Side-chain replacements in a minibinder against a bacterial thioesterase

The target, a bacterial thioesterase: MSETPTFAMWHKLAGKPGGKQLFSAAMCLRVPYFRTVLPSVRELRPGHCEVTAPKWWGVYNHIRTFHAIAACNLAEIAMGMLAEATVPTTHRWLPKGMTVRYVAKAETGLRAVAALPELPEFGEDGFDLDVPVTISDTNGRPVVTGTITIWVTPKKR

The starting minibinder, 85 residues long: DVTDFDIVGVSVRYDGDRFTYEMVFRGYEPFEFDFERLSDGSLDLTVYYGGRDVRRMRLYGIDFYVSLPVLAMMYRIAVEVLRAQ

In silico complex, binder last:
């Protein structure tokens, strides 16, 4: 199975003391939009990603709950990491759509889980892959539920 | 400010050089943000509220990806429209 460079880096680092923090810092350096929510990748494997983000208080004091917009961005990060761990380098993926619902206000840091019910098969045909994402607060209360759809296609010869 | 208007849902669909966000606030008509990437790399944005064209603008330096600055801009535009109602 051909792994993406991102997932290969996870394998090198995640089992070591401080390695997950180093991996997350490296992703923040390589992918600038990660810095907007300060994500920490906690688990990453084919079909599964868990990412946390701290409550962001420092810049705008009338935002007393975790901003709904930052939660949407965290969901996309969790999906993108899942895709990097799941889609082999024989294939590519592109975002096709997203639908999220805000089911409660967040008053703590956030935990996003992207998880496939089963791994897809990667053949010669393109297909849509729906990635369920759930975001909870630090007490486990659901804040955001949704699905991000990616379009997966084999790379051309 | 942001505490006066609760977002209940966000969706986006990508279709080549076009992408459309829908943003729904509790108790209000839906917003649509229709983006089209033009040949010079800029984005043509049309904003609808309840199906009515309420704002048009041309944007430069915006990536295709959903990002926090783009979502924040759309939220601010929506709130401005709602406050003018």
């Amino acid at each position: 199975m051909s792994e993406t460079p991102t997932f290969a880096m996870w394998h090198k680092l995640a089992g070591k003391p401080g390695g997950k923090q180093l991996f997350s810092a490296a992703m923040c350096l390589r992918v600038p939009y990660f810095r907007t929510v300060l994500p920490s990748v906690r688990e990453l494997r084919p079909g599964h990603c868990e990412v946390t983000a701290p409550k962001w208080w420092g810049v705008y004091n009338h935002i007393r709950t975790f901003h709904a917009i930052a939660a949407c961005n965290l969901a996309e990060i969790a999906m993108g990491m899942l895709a990097e761990a799941t889609v082999p380098t024989t294939h590519r993926w592109l975002p096709k759509g997203m639908t999220v619902r805000y089911v409660a206000k967040a008053e703590t840091g956030l935990r996003a889980v992207a998880a496939l019910p089963e791994l897809p098969e990667f053949g010669e045909d393109g297909f849509d892959l729906d990635v369920p994402v759930t975001i909870s607060d630090t007490n486990g209360r659901p804040v955001v539920t949704g699905t991000i759809t990616i379009w997966v296609t084999p790379k051309k010869r | 400010d942001v505490t006066d208007f609760d977002i209940v849902g966000v969706s986006v669909r990508y279709d080549g050089d076009r992408f459309t966000y829908e943003m729904v606030f509790r108790g209000y008509e839906p917003f649509e943000f229709d983006f089209e990437r033009l040949s010079d790399g800029s984005l043509d944005l049309t904003v609808y509220y309840g199906g009515r064209d309420v704002r048009r603008m041309r944007l430069y330096g915006i990536d295709f990806y959903v990002s926090l600055p783009v979502l924040a801009m759309m939220y601010r535009i929506a709130v401005e429209v709602l406050r003018a109602q």

The site combined a strand with a neighboring helical surface. The binder's first strand paired with the target strand, its V8, V10, V12 and Y14 making backbone hydrogen bonds to target Y102, V100, M98 and K96, respectively. On the binder's helix, L68, L71 and Y75 gathered around target I69. In the binder's loops, I7 lay against target Y102, V66 met target E76, and D6 formed a salt bridge with target K105.

Every structure here, and the effect of every change, was predicted by computer rather than measured. Each mutant was made from the current lead, initially the starting design, and compared with it. All replacements were in the binder.

1. Y14K with Y75E was predicted to be harmful. Binder Y14 had rested on target P95, K96 and G97, and Y75 on target I69. The mutant could not be placed reliably, so its contacts were unknown. Exchanging two packed aromatic rings for charged groups plausibly removed support from both the strand and the helix.

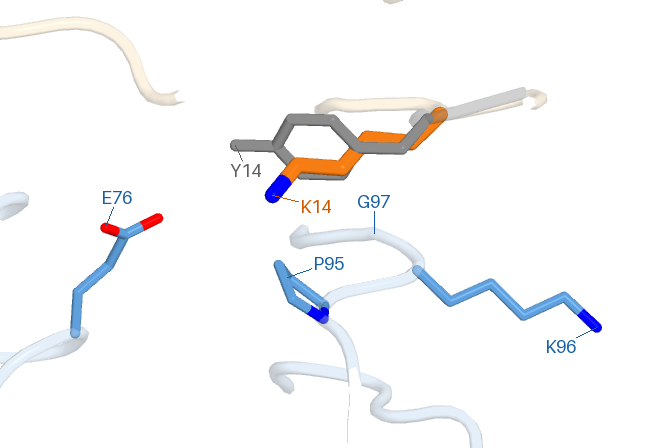
Y14K laid onto the earlier pose near target E76, P95, K96 and G97, with the old side chain gray, the new one orange and target residues blue. Dashes in these pictures mark polar contacts in a single prediction; the text goes by what most predictions agree on, which may be fewer bonds.

2. V10M with L71S left computed binding about the same, and the lead stayed. Methionine kept the backbone bond to target V100 but leaned on target C72 instead of Y102. Serine still touched target I69 while giving up C72, so the two changes may have offset each other.

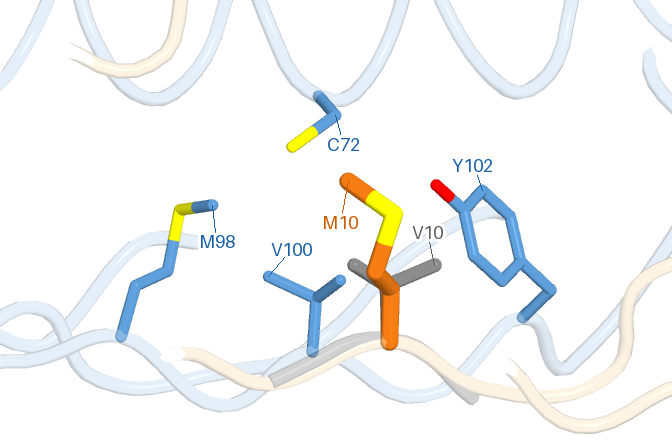
V10M among target C72, M98, V100 and Y102.

3. With I7Y and V66L, predicted affinity decreased. The original loop residues had contacted target Y102 and E76, respectively, whereas the mutant had no dependable bound arrangement. Both new side chains were larger, making crowding a possible but unconfirmed cause.

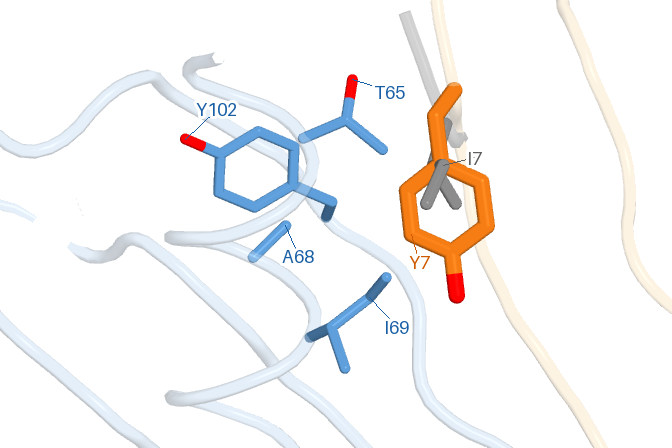
I7Y near target T65, A68, I69 and Y102.

4. R13S and Y14K brought a predicted loss. Binder R13 had only grazed target K96 and G97, where Y14 was well seated, and the mutant's placement was uncertain. Y14K was shared with mutant 1, suggesting that a positive charge was unwelcome beside target K96.

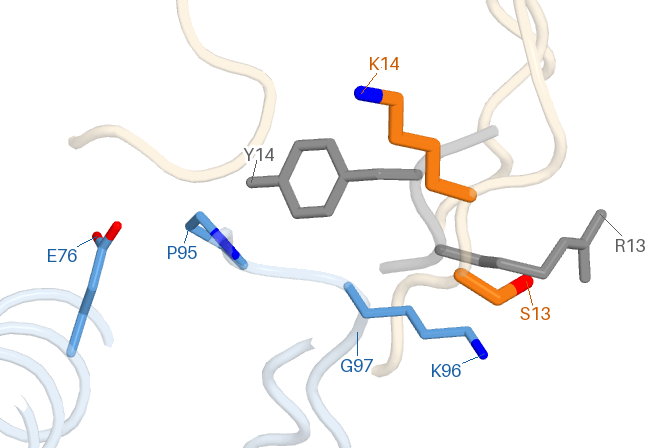
Y14K and R13S beside target E76, P95, K96 and G97.

5. The V8E, V10I mutant was predicted to bind better and became the current lead. Both positions kept their backbone bonds, and I10 lay against target Y102 as valine had. Isoleucine retains the branching that suits a strand and adds a carbon, so it may have filled the space more fully. The unchanged contacts did not reveal which replacement helped.

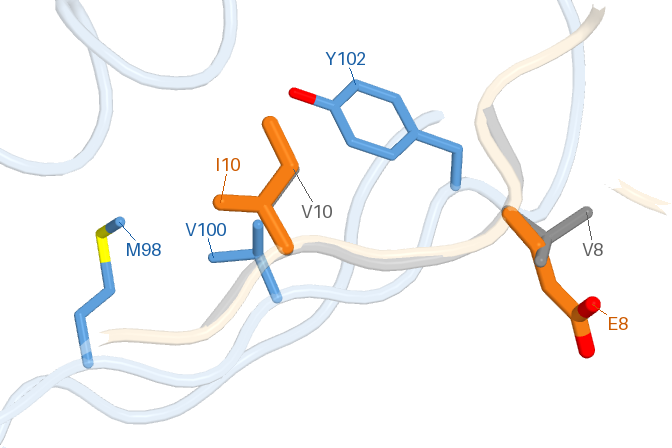
V10I and V8E alongside target M98, V100 and Y102.

6. Y14D with L68M caused a large predicted loss. Aspartate only brushed target K96, where tyrosine had supplied packing and a backbone bond. In the lead, binder L68 reached target T36, F66, I69 and N73, and methionine kept all but F66. Aspartate is a poor strand former and may have loosened that end of the pairing.

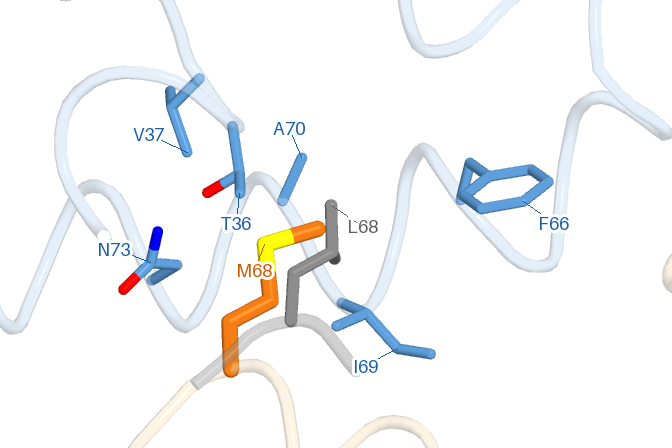
L68M near target T36, F66, I69 and N73.

7. Computed binding went down with E8F and L68V. Phenylalanine preserved the backbone bond to target Y102 and added contact with target R101, while the shorter valine no longer reached target F66. Either poorer helix packing or removal of a negative charge near the target's arginine could have been responsible.

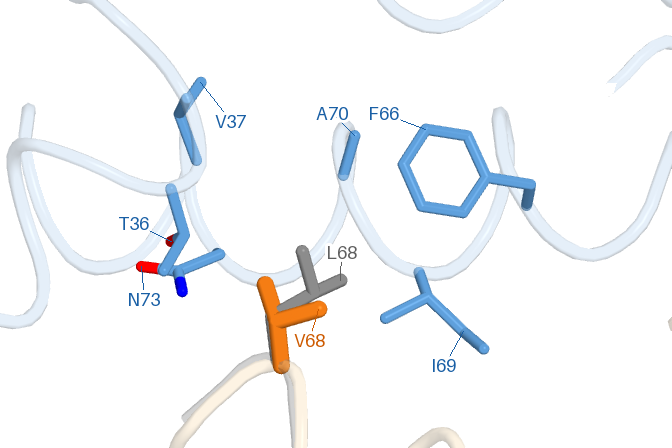
L68V near target T36, F66, I69 and N73.

8. Pairing I10V with Y65R decreased predicted affinity. Valine held the backbone bond to target V100 but here lost its packing against target Y102. Binder Y65 had lain on target P95, whereas arginine found no stable partner, and binder V66 left target E76. With packing lost in separate places, the cost could not be assigned to either replacement.

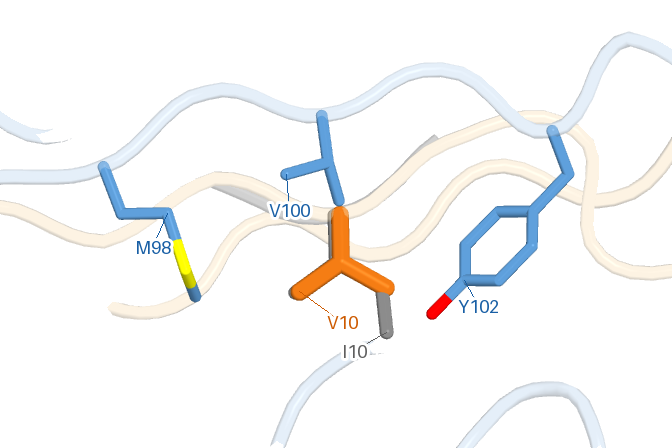
I10V beside target M98, V100 and Y102.

9. The Y14D, V66Q mutant was predicted to bind far worse. Aspartate retained the backbone bond to target K96 this time, but lacked tyrosine's packing across target P95 to G97. Binder position 66 switched from target E76 to Y33, and binder L68 lost target F66. A second steep decline with Y14D suggested that aspartate suited this spot poorly even when the backbone stayed paired.

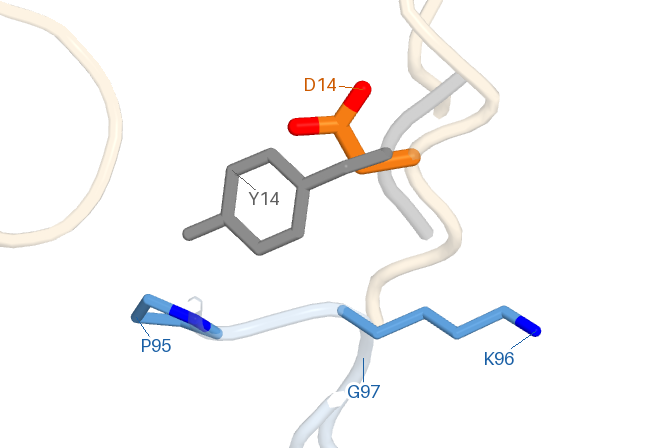
Y14D beside target P95, K96 and G97.

10. T3S together with S11V was predicted to be harmful. Serine 3 gained a hydrogen bond and packing with target R64, where threonine had no lasting contact. Valine 11 met target T99 as serine had, but binder Y65 came away from target P95. The cause was unclear, and a new hydrogen bond was evidently no guarantee of improvement.

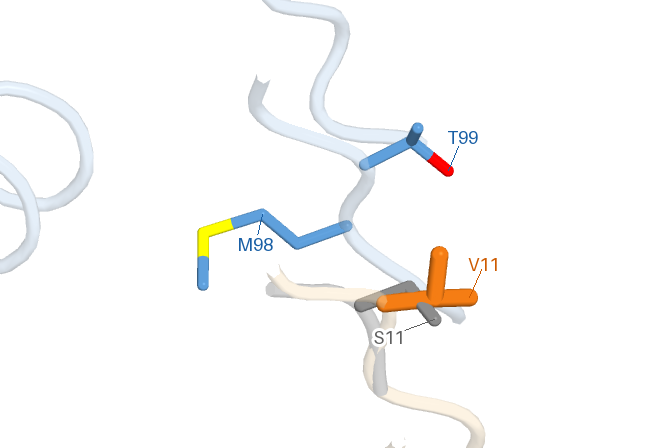
S11V next to target M98 and T99.

11. E8N and A72I produced a predicted loss. Asparagine maintained the backbone bond to target Y102, and binder position 72 scarcely reached target I69 before or after, so the contacts offered no explanation. As in mutant 7, the glutamate's charge was gone, a tentative hint that it mattered.

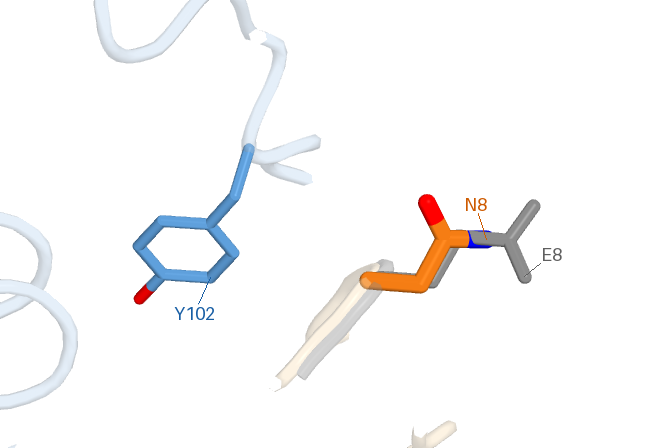
E8N beside target Y102.

12. V66R with L71Y was predicted to be harmless, but offered no clear gain and was not kept. Arginine stayed against target E76. Tyrosine preserved leucine's contacts with target I69 and C72, adding packing with N73 and a hydrogen bond to E76. Binder Y65 lost target P95, which perhaps cancelled those additions.

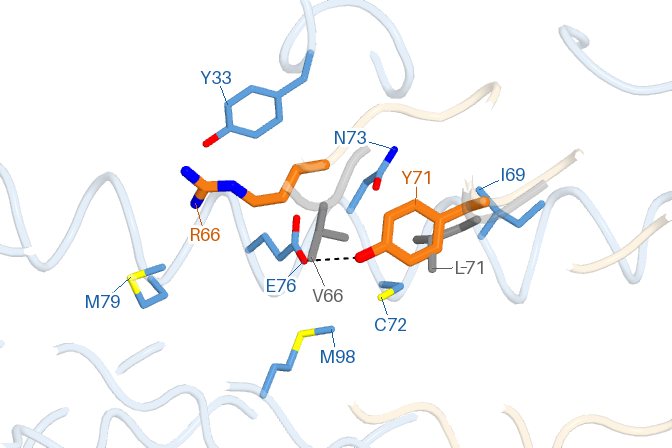
L71Y and V66R among target Y33, I69, C72, N73 and E76.

13. Predicted affinity held steady with S11T and L68F, leaving the lead in place. Threonine touched target T99 more lightly than serine had. Phenylalanine kept target T36, F66 and I69 but lost N73, while binder F64 picked up target Y33. This helical patch apparently had room for a larger nonpolar group.

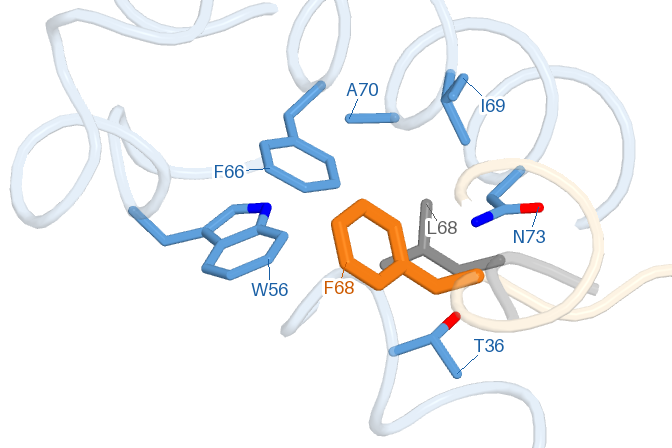
L68F near target T36, F66, I69 and N73.

14. With I10N and S67H, computed binding went down sharply. Asparagine kept isoleucine's contacts and added a hydrogen bond to target Y102. Serine had only skimmed target N73, whereas histidine packed and hydrogen-bonded with target E76, which binder V66 no longer contacted. Burying a polar amide costs its interactions with water, and the new bonds may not have repaid that cost.

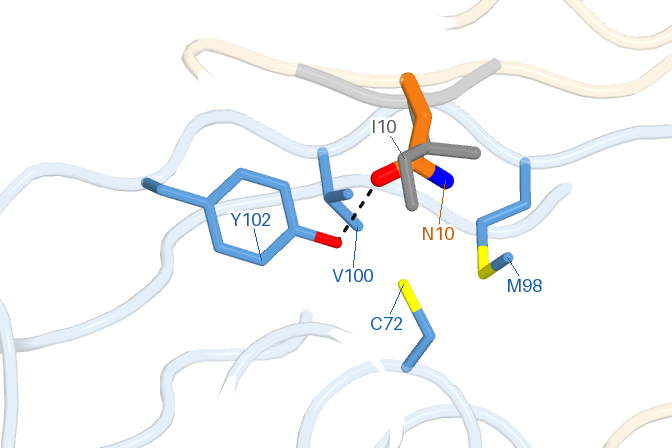
I10N among target C72, M98, V100 and Y102.

15. G9A with Y14T was predicted to be neutral and was not carried forward. Alanine settled against target R101, which glycine had hardly touched. Threonine gave up the ring's packing but hydrogen-bonded to the backbone of target K96. An uncharged, strand-favoring residue thus seemed tolerable at binder position 14, although alanine may have masked a cost.

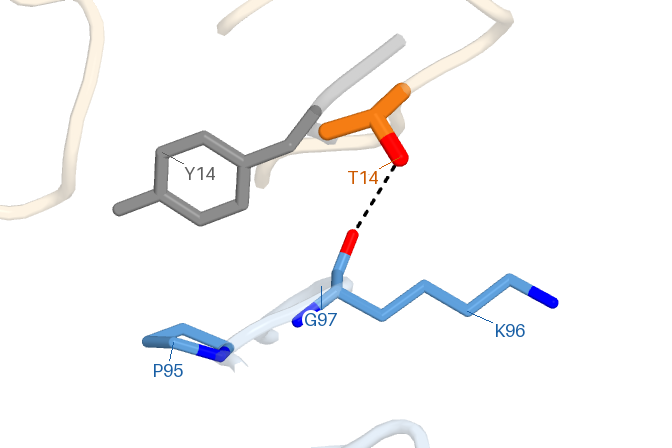
Y14T beside target P95, K96 and G97.

16. F5D and G9S gave a predicted gain, and this mutant became the current lead. Phenylalanine had made only glancing contact with target T65, whereas aspartate hydrogen-bonded to target N61 and T65. Serine gained packing against target R101. Binder T3 and D4 also engaged target H62 and N61, respectively, although binder L68 lost target F66 and binder Y75 lost a contact with target T65. A polar binder loop may have better matched this polar target loop, but neither replacement was tested alone.

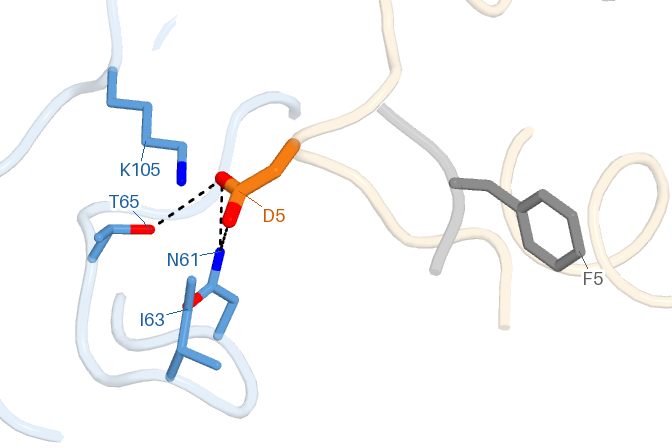
F5D near target N61, I63, T65 and K105, with the old binder laid onto the new pose.

17. With F19A and Y65R, predicted affinity increased, and both were carried forward. Arginine exchanged tyrosine's packing on target P95 for a hydrogen bond to its backbone. Binder position 19 had no persistent target contact in either form. Binder L68 gained target Y33 and lost I69, while binder I10 lost a contact with target C72. Since Y65R had accompanied a predicted loss in mutant 8, its value may have depended on its surroundings, or F19A may have acted indirectly through the binder's fold.

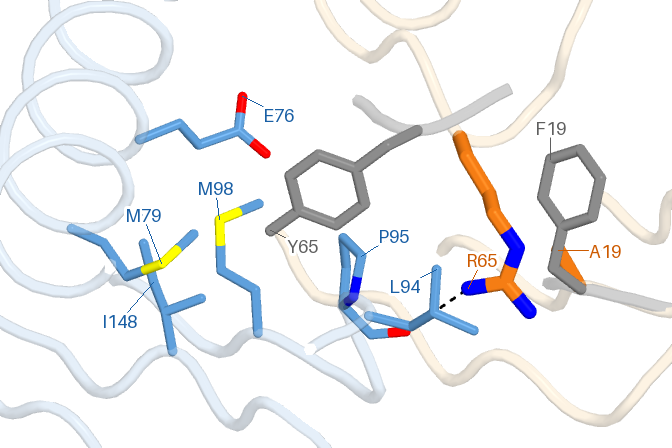
Y65R and F19A with target E76, M79, L94, P95 and M98.

18. S9I with Y75L was predicted to be very harmful. Serine had rested against target R101 and tyrosine against target I69, but no trustworthy complex emerged for the mutant. Isoleucine may have been too bulky where glycine, alanine and serine had fitted, or leucine may have lacked tyrosine's reach.

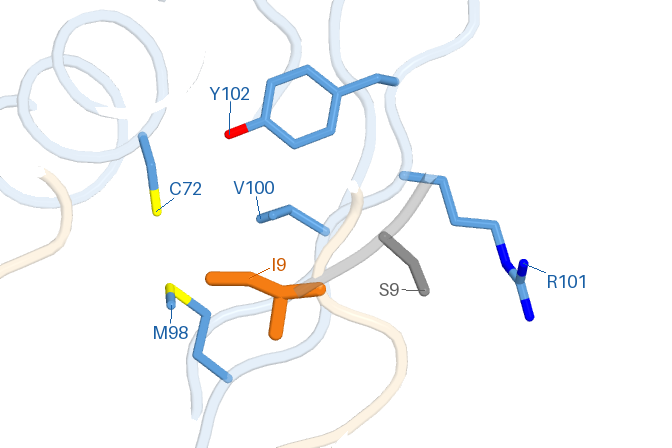
S9I laid onto the earlier pose near target V100, R101 and Y102.

The best design was mutant 17, which carried F5D, V8E, G9S, V10I, F19A and Y65R and was predicted to bind far better than the start, with a confidently modelled interface.

Its sequence: DVTDDDIESISVRYDGDRATYEMVFRGYEPFEFDFERLSDGSLDLTVYYGGRDVRRMRLYGIDFRVSLPVLAMMYRIAVEVLRAQ

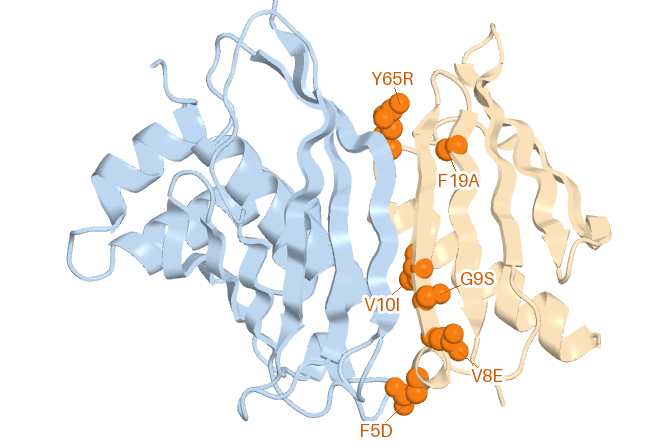
The whole final complex, with the target pale blue, the binder pale orange and side chains that differ from the start as orange spheres.

For this target, the predictions favored a binder strand paired through positions 8, 10, 12 and 14 with the target strand from Y102 to K96. The preferred side chains were glutamate at 8, a small residue at 9, nonpolar isoleucines at 7 and 10 against target Y102, and an uncharged residue such as tyrosine at 14. On the binder's helix, they favored a sizeable nonpolar residue at 68 near target T36 and retention of Y75 against target I69, while position 71 was more permissive. Polar loop residues completed the final interface, with binder D5 hydrogen-bonded to target T65 and binder R65 to the backbone of target P95.

The predictions argued against either charge at binder position 14, a polar amide at 10, bulk at 9 and removal of tyrosine at 75. Because replacements came in pairs, each of these preferences remained an inference, with the evidence against charge at 14 recurring most often.